# A minibinder interface on bacterial flavodoxin

A loop tyrosine marks this site on bacterial flavodoxin, among glycine-rich loops and beside a helix with a hydrophobic face. All structures and binding outcomes described here were computed, not measured.

Target sequence: MSTVIIYKSKYGTTEKYARWLAEDLECDLLKVSDAKANHLAQYDTIIYGGGLYAGGVIGFSFIKKNFEKLKDKKIVLFAVGASTQIEKAAEEVTSRNLTEEMRKSIKVFFLRGGLDYKKMNPLDRFLMFTLKTILRAKKADDADSMGILATYGKTVDFTNRKSIEPIVAFVKGE

Starting binder, 66 residues: MSIYETALELAEKYVKENPEDLADYSKKVLDRFMELLKKEIDGKFTKEDEEELIEVIKLIIRGAFQ

Structure prediction before any mutation:
Amino acid sequence: MSTVIIYKSKYGTTEKYARWLAEDLECDLLKVSDAKANHLAQYDTIIYGGGLYAGGVIGFSFIKKNFEKLKDKKIVLFAVGASTQIEKAAEEVTSRNLTEEMRKSIKVFFLRGGLDYKKMNPLDRFLMFTLKTILRAKKADDADSMGILATYGKTVDFTNRKSIEPIVAFVKGE
Amino acid sequence: MSIYETALELAEKYVKENPEDLADYSKKVLDRFMELLKKEIDGKFTKEDEEELIEVIKLIIRGAFQ
């Protein structure tokens, strides 16, 4: 059974998961920028990994554009983001990113990533500051708001190698 | 420039410079974000718009955890 992992990573945590998967599955690993659709025919299993940005999986258009060629293969999507509600997050990724046809063919997983405030693009850094200011002014104390405030200006890594075990099991048919 | 004008300028630049990174859904979120910012700048911003803007910002920021 031949497998390829294709990924797009802006801050490194998606790549970290992709490399752990490639080690455990002993399979090929490609950045999405290096992937070519005509070379995917040789693989039985396609794993796409991408970070979430504004609810969308970065670089996922590669799979979406080529889906007709890939739909008879085993297809896995893993999305990397901040949510602690793993099952709900996977459902949201599915509803926001997959067509009805894709939902029948693509297995979706959600993995917790990390934050490197210093590597954030200027928009995201500005929005972190703005949101912090707004949430403090409103004295927001819900769990989501408190989590955002607790991570402001920090580098945090919530990655966990054990989180890939369900993906490995699914790919191996276990 | 106000916070909202700054956010709008940065969002417009990000979308213009990173078209290949953005999923279809992400483009819709950023378009709505910019629309809400324009409403604030034009003085047409309601309490409901403010609540939506906060949720949209949270959605954008949570996606930076990758």
């Amino acid at each position: 059974m031949s497998t390829v992992i294709i990924y797009k990573s802006k801050y490194g945590t998606t790549e970290k998961y992709a490399r752990w998967l490639a080690e455990d599955l002993e399979c090929d690993l490609l950045k999405v920028s290096d992937a070519k659709a005509n070379h995917l025919a040789q693989y039985d299993t396609i794993i796409y990994g991408g970070g979430l940005y504004a609810g969308g999986v970065i670089g996922f258009s590669f799979i979406k554009k080529n889906f007709e060629k890939l739909k008879d293969k085993k297809i896995v999507l893993f999305a990397v983001g901040a949510s602690t509600q793993i099952e709900k997050a996977a459902e949201e990724v599915t509803s926001r990113n997959l067509t009805e046809e894709m939902r029948k063919s693509i297995k979706v997983f959600f993995l917790r990533g990390g934050l490197d405030y210093k590597k954030m693009n200027p928009l995201d850094r500005f929005l972190m500051f703005t949101l912090k200011t707004i949430l403090r002014a409103k004295k927001a104390d819900d769990a989501d708001s408190m989590g955002i405030l607790a991570t402001y200006g920090k580098t945090v890594d919530f990655t966990n190698r054990k989180s890939i075990e369900p993906i490995v099991a699914f790919v191996k048919g276990e | 420039m106000s916070i909202y004008e700054t956010a709008l300028e940065l969002a417009e630049k990000y979308v213009k410079e990173n078209p290949e990174d953005l999923a279809d859904y992400s483009k819709k979120v950023l378009d709505r974000f910019m629309e809400l910012l324009k409403k604030e700048i034009d003085g047409k911003f309601t309490k409901e718009d403010e609540e939506e803007l906060i949720e949209v910002i949270k959605l954008i920021i949570r996606g930076a955890f990758q």

That tyrosine, target Y53, met all three helices of the starting binder. Helix 1 also lay against target L123 and F126, helix 3 covered target L127 and L131, and the C-terminal tail reached between the target's loops. Each trial altered the parent sequence, meaning the best design at that point.

## Helix 1 and the end of helix 3

Trial 1 made the substitution R62Y in helix 3, replacing an arginine that formed a salt bridge with target D144. Predicted affinity was about the same. The tyrosine hydrogen-bonded to D144 and packed against target A82 and I148, perhaps offsetting the lost charge pair.

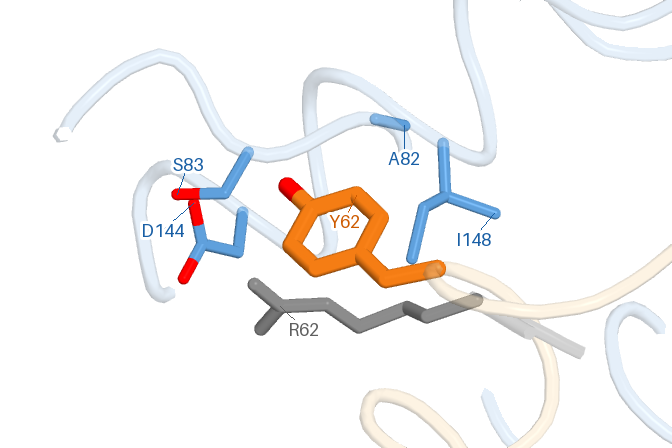
R62Y, with the old side chain in gray, the new one in orange, and target A82, S83, D144 and I148 in blue. Only one of the repeated predictions is pictured each time, with dashes for its possible hydrogen bonds; the text goes by what most predictions agree on, which may be fewer bonds.

Trial 2, T6I, changed a helix 1 threonine resting on target F126. It was predicted to be harmless but, like every neutral change, was not carried forward. Isoleucine met the same ring and found no additional partner.

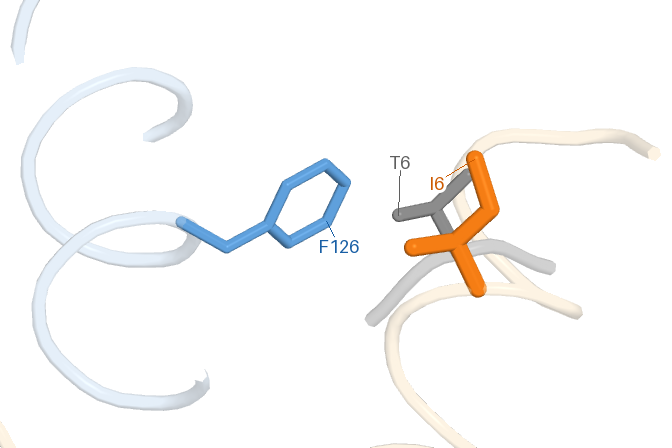
T6I beside target F126.

Trial 3 introduced G63D at the end of helix 3, where glycine had only grazed target L52, Y53 and A54. By the model, binding was about as likely as before. Aspartate packed against L52 and Y53 and hydrogen-bonded to the target G55 backbone, gains possibly cancelled by the cost of partly burying a charge.

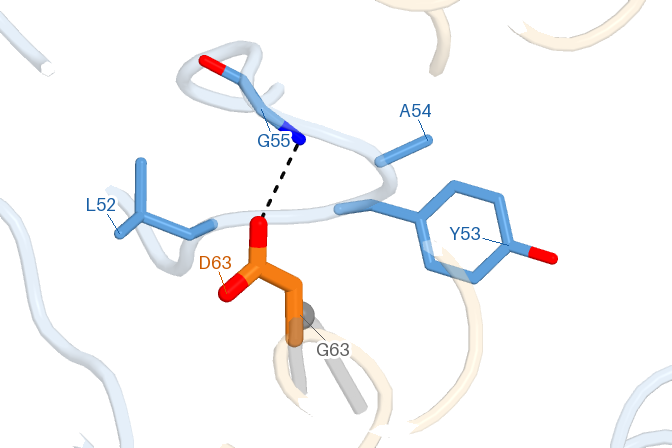
G63D near target L52, Y53, A54 and G55.

## The C-terminal tail

Trial 4 combined G63I/A64L/Q66Y. Next to the lightly engaged G63, binder A64 had touched target D124, and Q66 had hydrogen-bonded with target T13, G51, L52 and G114. Predicted affinity was lower. Isoleucine reached target L52, but the leucine and tyrosine made only glancing contacts. Losing the glutamine's network was a plausible cause, although it was not tested separately.

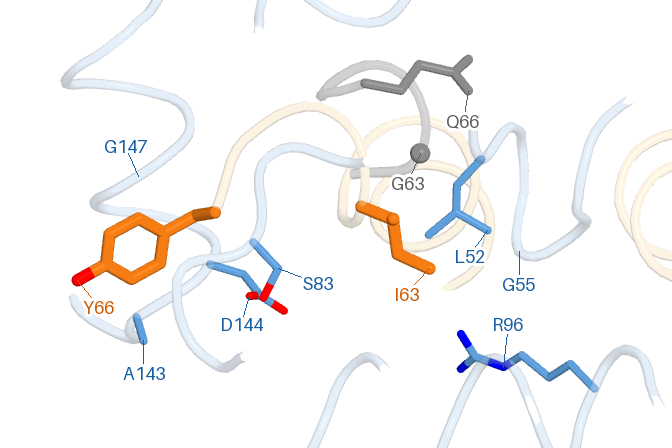
Q66Y and G63I with target L52, S83, R96 and D144, the old binder overlaid on the new pose.

Trial 5 made K58I/I60A/F65N. Binder K58 had paired with target D144 and touched L131 and I148, I60 had lain on target Y53 and L127, and F65 on target G114 and L115. The set was predicted to be harmful. Position 58 kept only L131, alanine scarcely reached its neighbors, and asparagine turned to target Y11 and D116. Reduced hydrophobic packing probably contributed.

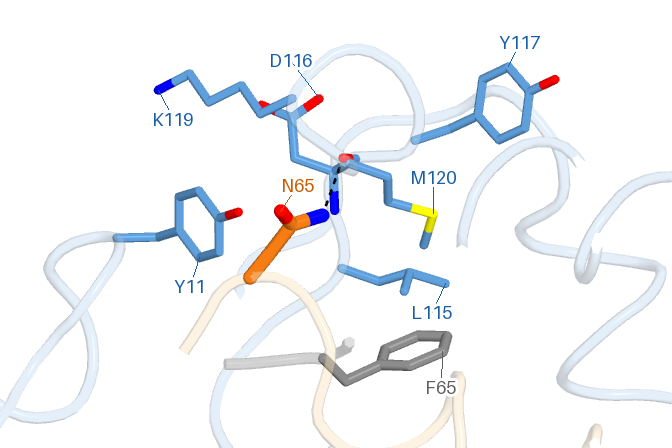
F65N with target Y11, L115, D116 and M120, the old binder overlaid on the new pose.

## Helix 1 against target F126

Trial 6, T6V, returned to the threonine on target F126. Predicted affinity was essentially unchanged. Valine kept the contact with a methyl in place of the hydroxyl, suggesting that the hydroxyl mattered little.

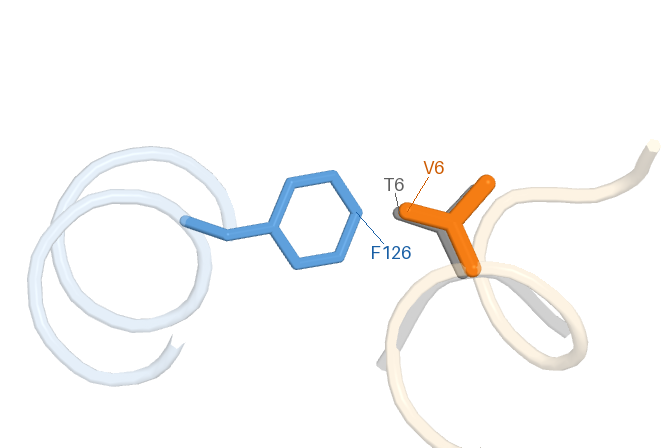
T6V beside target F126.

Trial 7 made I3Y, at another residue leaning on target F126. This was predicted to be harmless. Tyrosine retained F126 and added a hydrogen bond to target T130, which may have merely replaced bonds to water.

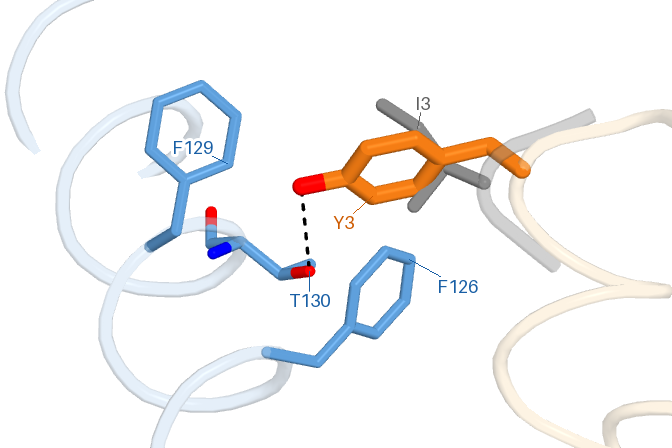
I3Y with target F126, F129 and T130.

## The loops around target Y53

Trial 8 applied A7S/R62Y/G63D, still to the starting design. Binder A7 had touched target F126, R62 had paired with target D144, and G63 had skimmed the Y53 loop. The design was more likely to bind, by the model, and became the parent sequence. Serine kept F126, tyrosine met target S83, and aspartate packed against target L52 and G81 while hydrogen-bonding to the A82 backbone. Since R62Y and G63D had each been neutral alone, the gain could have come from their pairing, from A7S, or from all three.

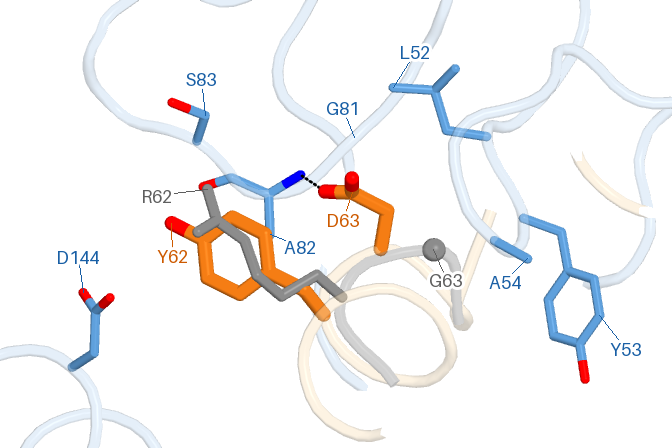
G63D and R62Y among target L52, Y53, G81, A82, S83 and D144.

Trial 9, S26T, altered a helix 2 serine that hydrogen-bonded to the backbone of target Y53 and G56. Predicted affinity was higher, and the substitution was kept. Threonine preserved both bonds and also packed against Y53, so its extra methyl probably added buried surface without displacing the hydroxyl.

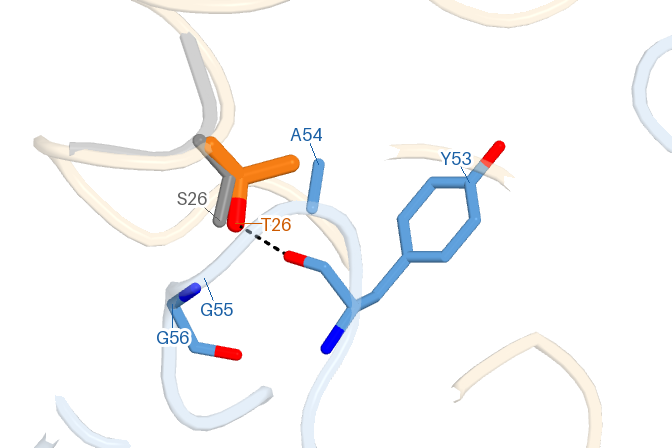
S26T beside target Y53, A54, G55 and G56.

Trial 10 made Q66E. In this parent sequence, the glutamine hydrogen-bonded to target T13 and the G114 backbone and lay against G51, V80, G81 and G113. The substitution was predicted to be harmful. Glutamate nevertheless formed extensive hydrogen bonds along target S9 to T14, while binder Y14 and D21 lost their polar links to target K10. Those losses, or the cost of stripping water from a carboxylate, may have outweighed the new bonds.

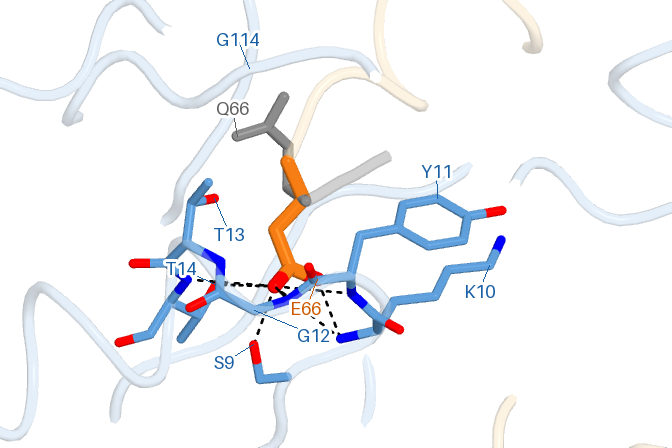
Q66E with target S9 through T14 and G114.

## The hydrophobic helix and the rim at target K8

Trial 11, F33L, replaced a helix 2 phenylalanine that touched target L127. It was predicted to be helpful and entered the parent sequence. Leucine still met L127, while binder I54 gained target L131, binder I60 gained target A54, and binder I61 left L127. The smaller side chain may have let helix 3 settle more favorably.

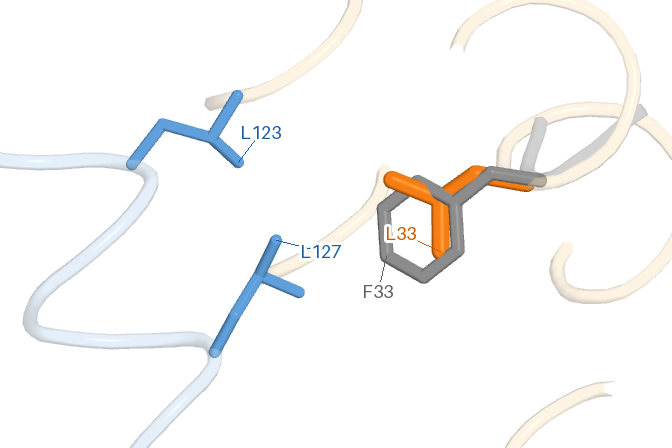
F33L near target L123 and L127.

Trial 12 combined L10F/E20R/D21Y. Binder L10 had touched target P122, L123 and F126, E20 had made little contact, and D21 had formed salt bridges with target K8 and K10. Predicted affinity stayed about level. Phenylalanine kept the same partners and arginine remained peripheral. Tyrosine packed against target K8, V32 and G59, possibly compensating for the salt bridges.

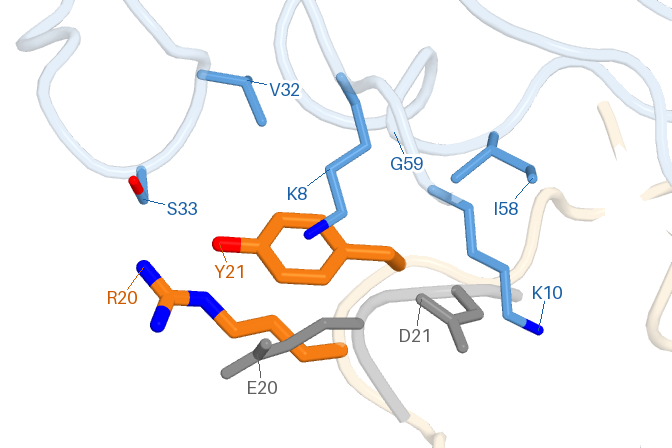
D21Y and E20R near target K8, K10, V32, S33 and G59.

## The tail and the flanks of the site

Trial 13 made L53F/F65L/Q66I. Binder L53 had only brushed target I134, F65 had covered target G114 through Y117 and M120, and Q66 had bonded to target T13 and G114. The design was far less likely to bind, by the model. The new phenylalanine reached I134, but leucine kept only L115 and isoleucine made no firm contact. The loosened tail seemed the likeliest explanation, with no single substitution isolated.

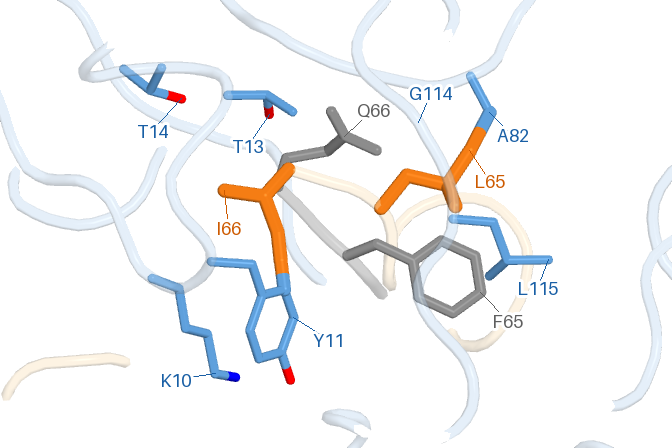
Q66I and F65L with target Y11, T13, G114 and L115.

Trial 14 introduced A11G/D21P/Y25P. Binder A11 had touched target L123, D21 had paired with target K8 and K10, and Y25 had rested on target G55 and R96. Predicted affinity was much lower. Glycine hardly reached L123 and binder P21 had no stable partner, although P25 met target G56, R96 and N97. Beyond the lost contacts, glycine and proline may have destabilized helices 1 and 2, since one is very flexible and the other lacks a backbone NH.

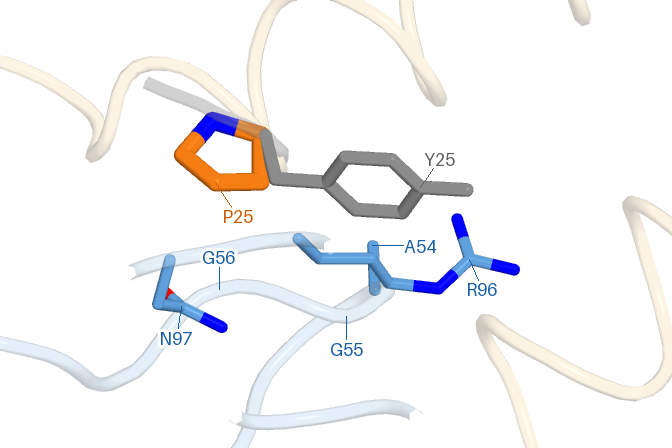
Y25P near target G55, G56, R96 and N97.

Trial 15 made L10K/E50S/K58M. Binder L10 had covered target P122, L123 and F126, E50 had paired with target K138, and K58 had polar links to target D142 and S145. The combination was predicted to be harmful. The new lysine lost P122, serine scarcely reached K138, and methionine retained only the packing against target L131 and I148. Losing the salt bridges and placing a charge on a hydrophobic patch could both have contributed.

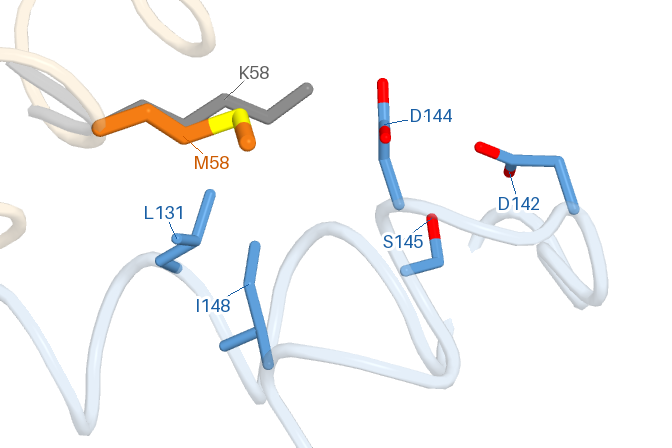
K58M with target L131, D142, S145 and I148.

## The Y53 loop and its surroundings

Trial 16, S7A/T26S/D63G, restored three starting residues. Binder S7 had by now hydrogen-bonded to target T130, T26 held the target Y53 loop, and D63 bonded to the target A82 backbone. Binding was less likely, by the model. The T130 and A82 bonds disappeared, as did threonine's packing against Y53. This agreed with trials 8 and 9 without separating the roles of positions 7 and 63.

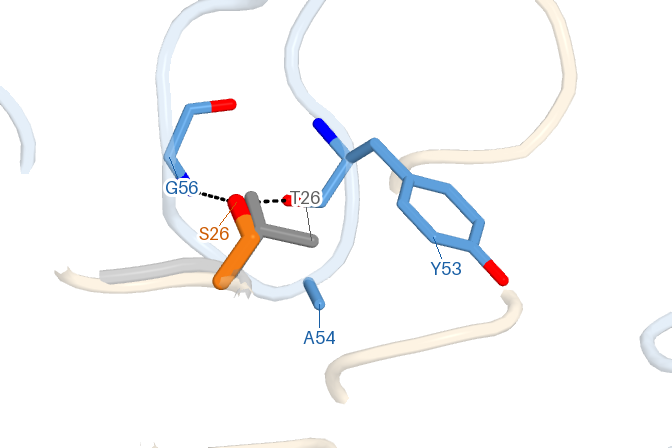
T26S beside target Y53, A54 and G56.

Trial 17 made I60L, at a helix 3 residue touching target Y53, A54 and L127. Predicted affinity was lower. Leucine kept the same partners, so these contacts did not explain the drop. Isoleucine's branching near the backbone may simply have fitted better.

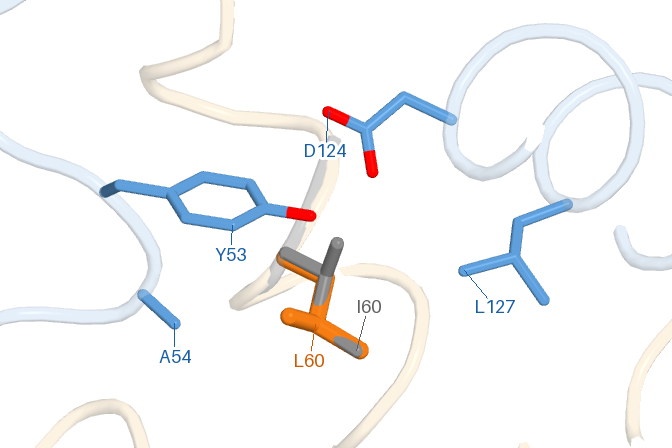
I60L among target Y53, A54, D124 and L127.

Trial 18, Y62N, replaced the tyrosine lying on target S83. It was predicted to be harmless. Asparagine only grazed target A82, suggesting that this parent sequence did not depend on the ring.

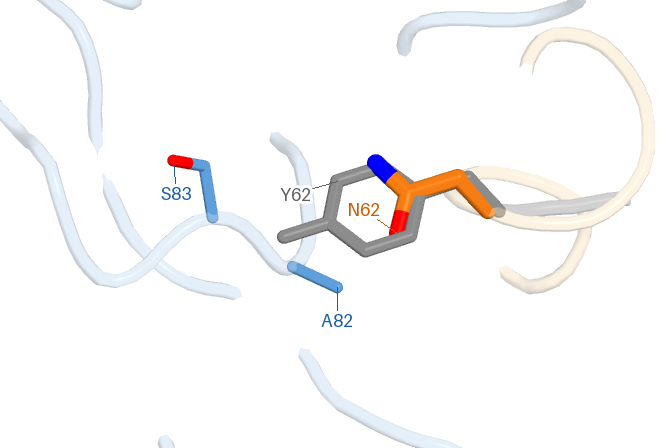
Y62N near target A82 and S83.

Trial 19 repeated T6I in the newer parent sequence, where threonine still touched target F126. Predicted affinity again held steady. Isoleucine kept that contact, consistent with a tolerant position.

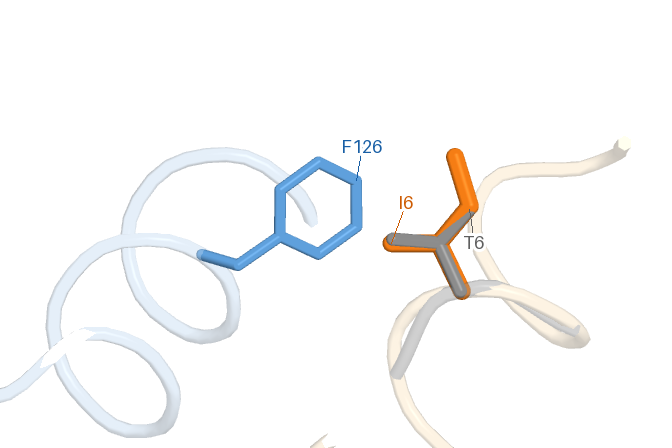
T6I against target F126.

## The whole interface

The best design came from trial 11 and carried A7S/S26T/F33L/R62Y/G63D. Its interface was confidently predicted, and by the model it was far more likely to bind than the start.

Final sequence: MSIYETSLELAEKYVKENPEDLADYTKKVLDRLMELLKKEIDGKFTKEDEEELIEVIKLIIYDAFQ

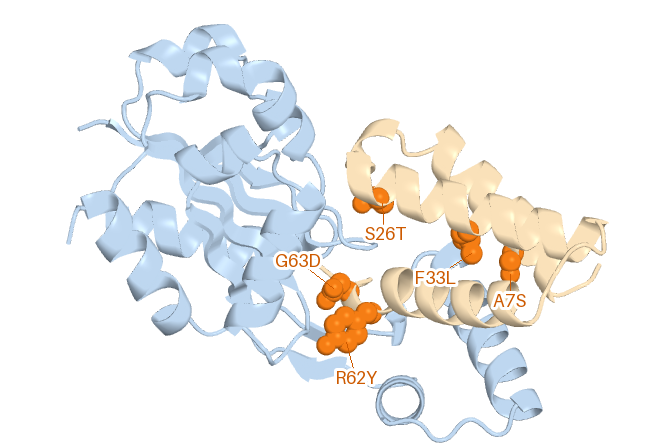
The final complex, with the target in pale blue, the binder in pale orange, and side chains that differ from the start as orange spheres.

The predictions favored close fit around target Y53 and L127. The clearest evidence came from single substitutions in the binder: threonine over serine at 26, leucine over phenylalanine at 33, and isoleucine over leucine at 60. In the tail, they favored neutral, polar glutamine at 66. Grouped substitutions gave weaker support to an aromatic residue at 65, to S7 together with D63, and to the charges of E50 and K58. Binder positions 3, 6 and 62 tolerated the alternatives tried alone.

The predictions disfavored an acid at binder position 66, along with combinations that made it hydrophobic, shrank positions 60 and 65, or put glycine and proline into helices 1 and 2. Extra hydrogen bonds alone were a poor guide to predicted affinity. The favored binder combined snug hydrophobic packing along the target's helix with polar side chains placed to meet the backbone of its loops.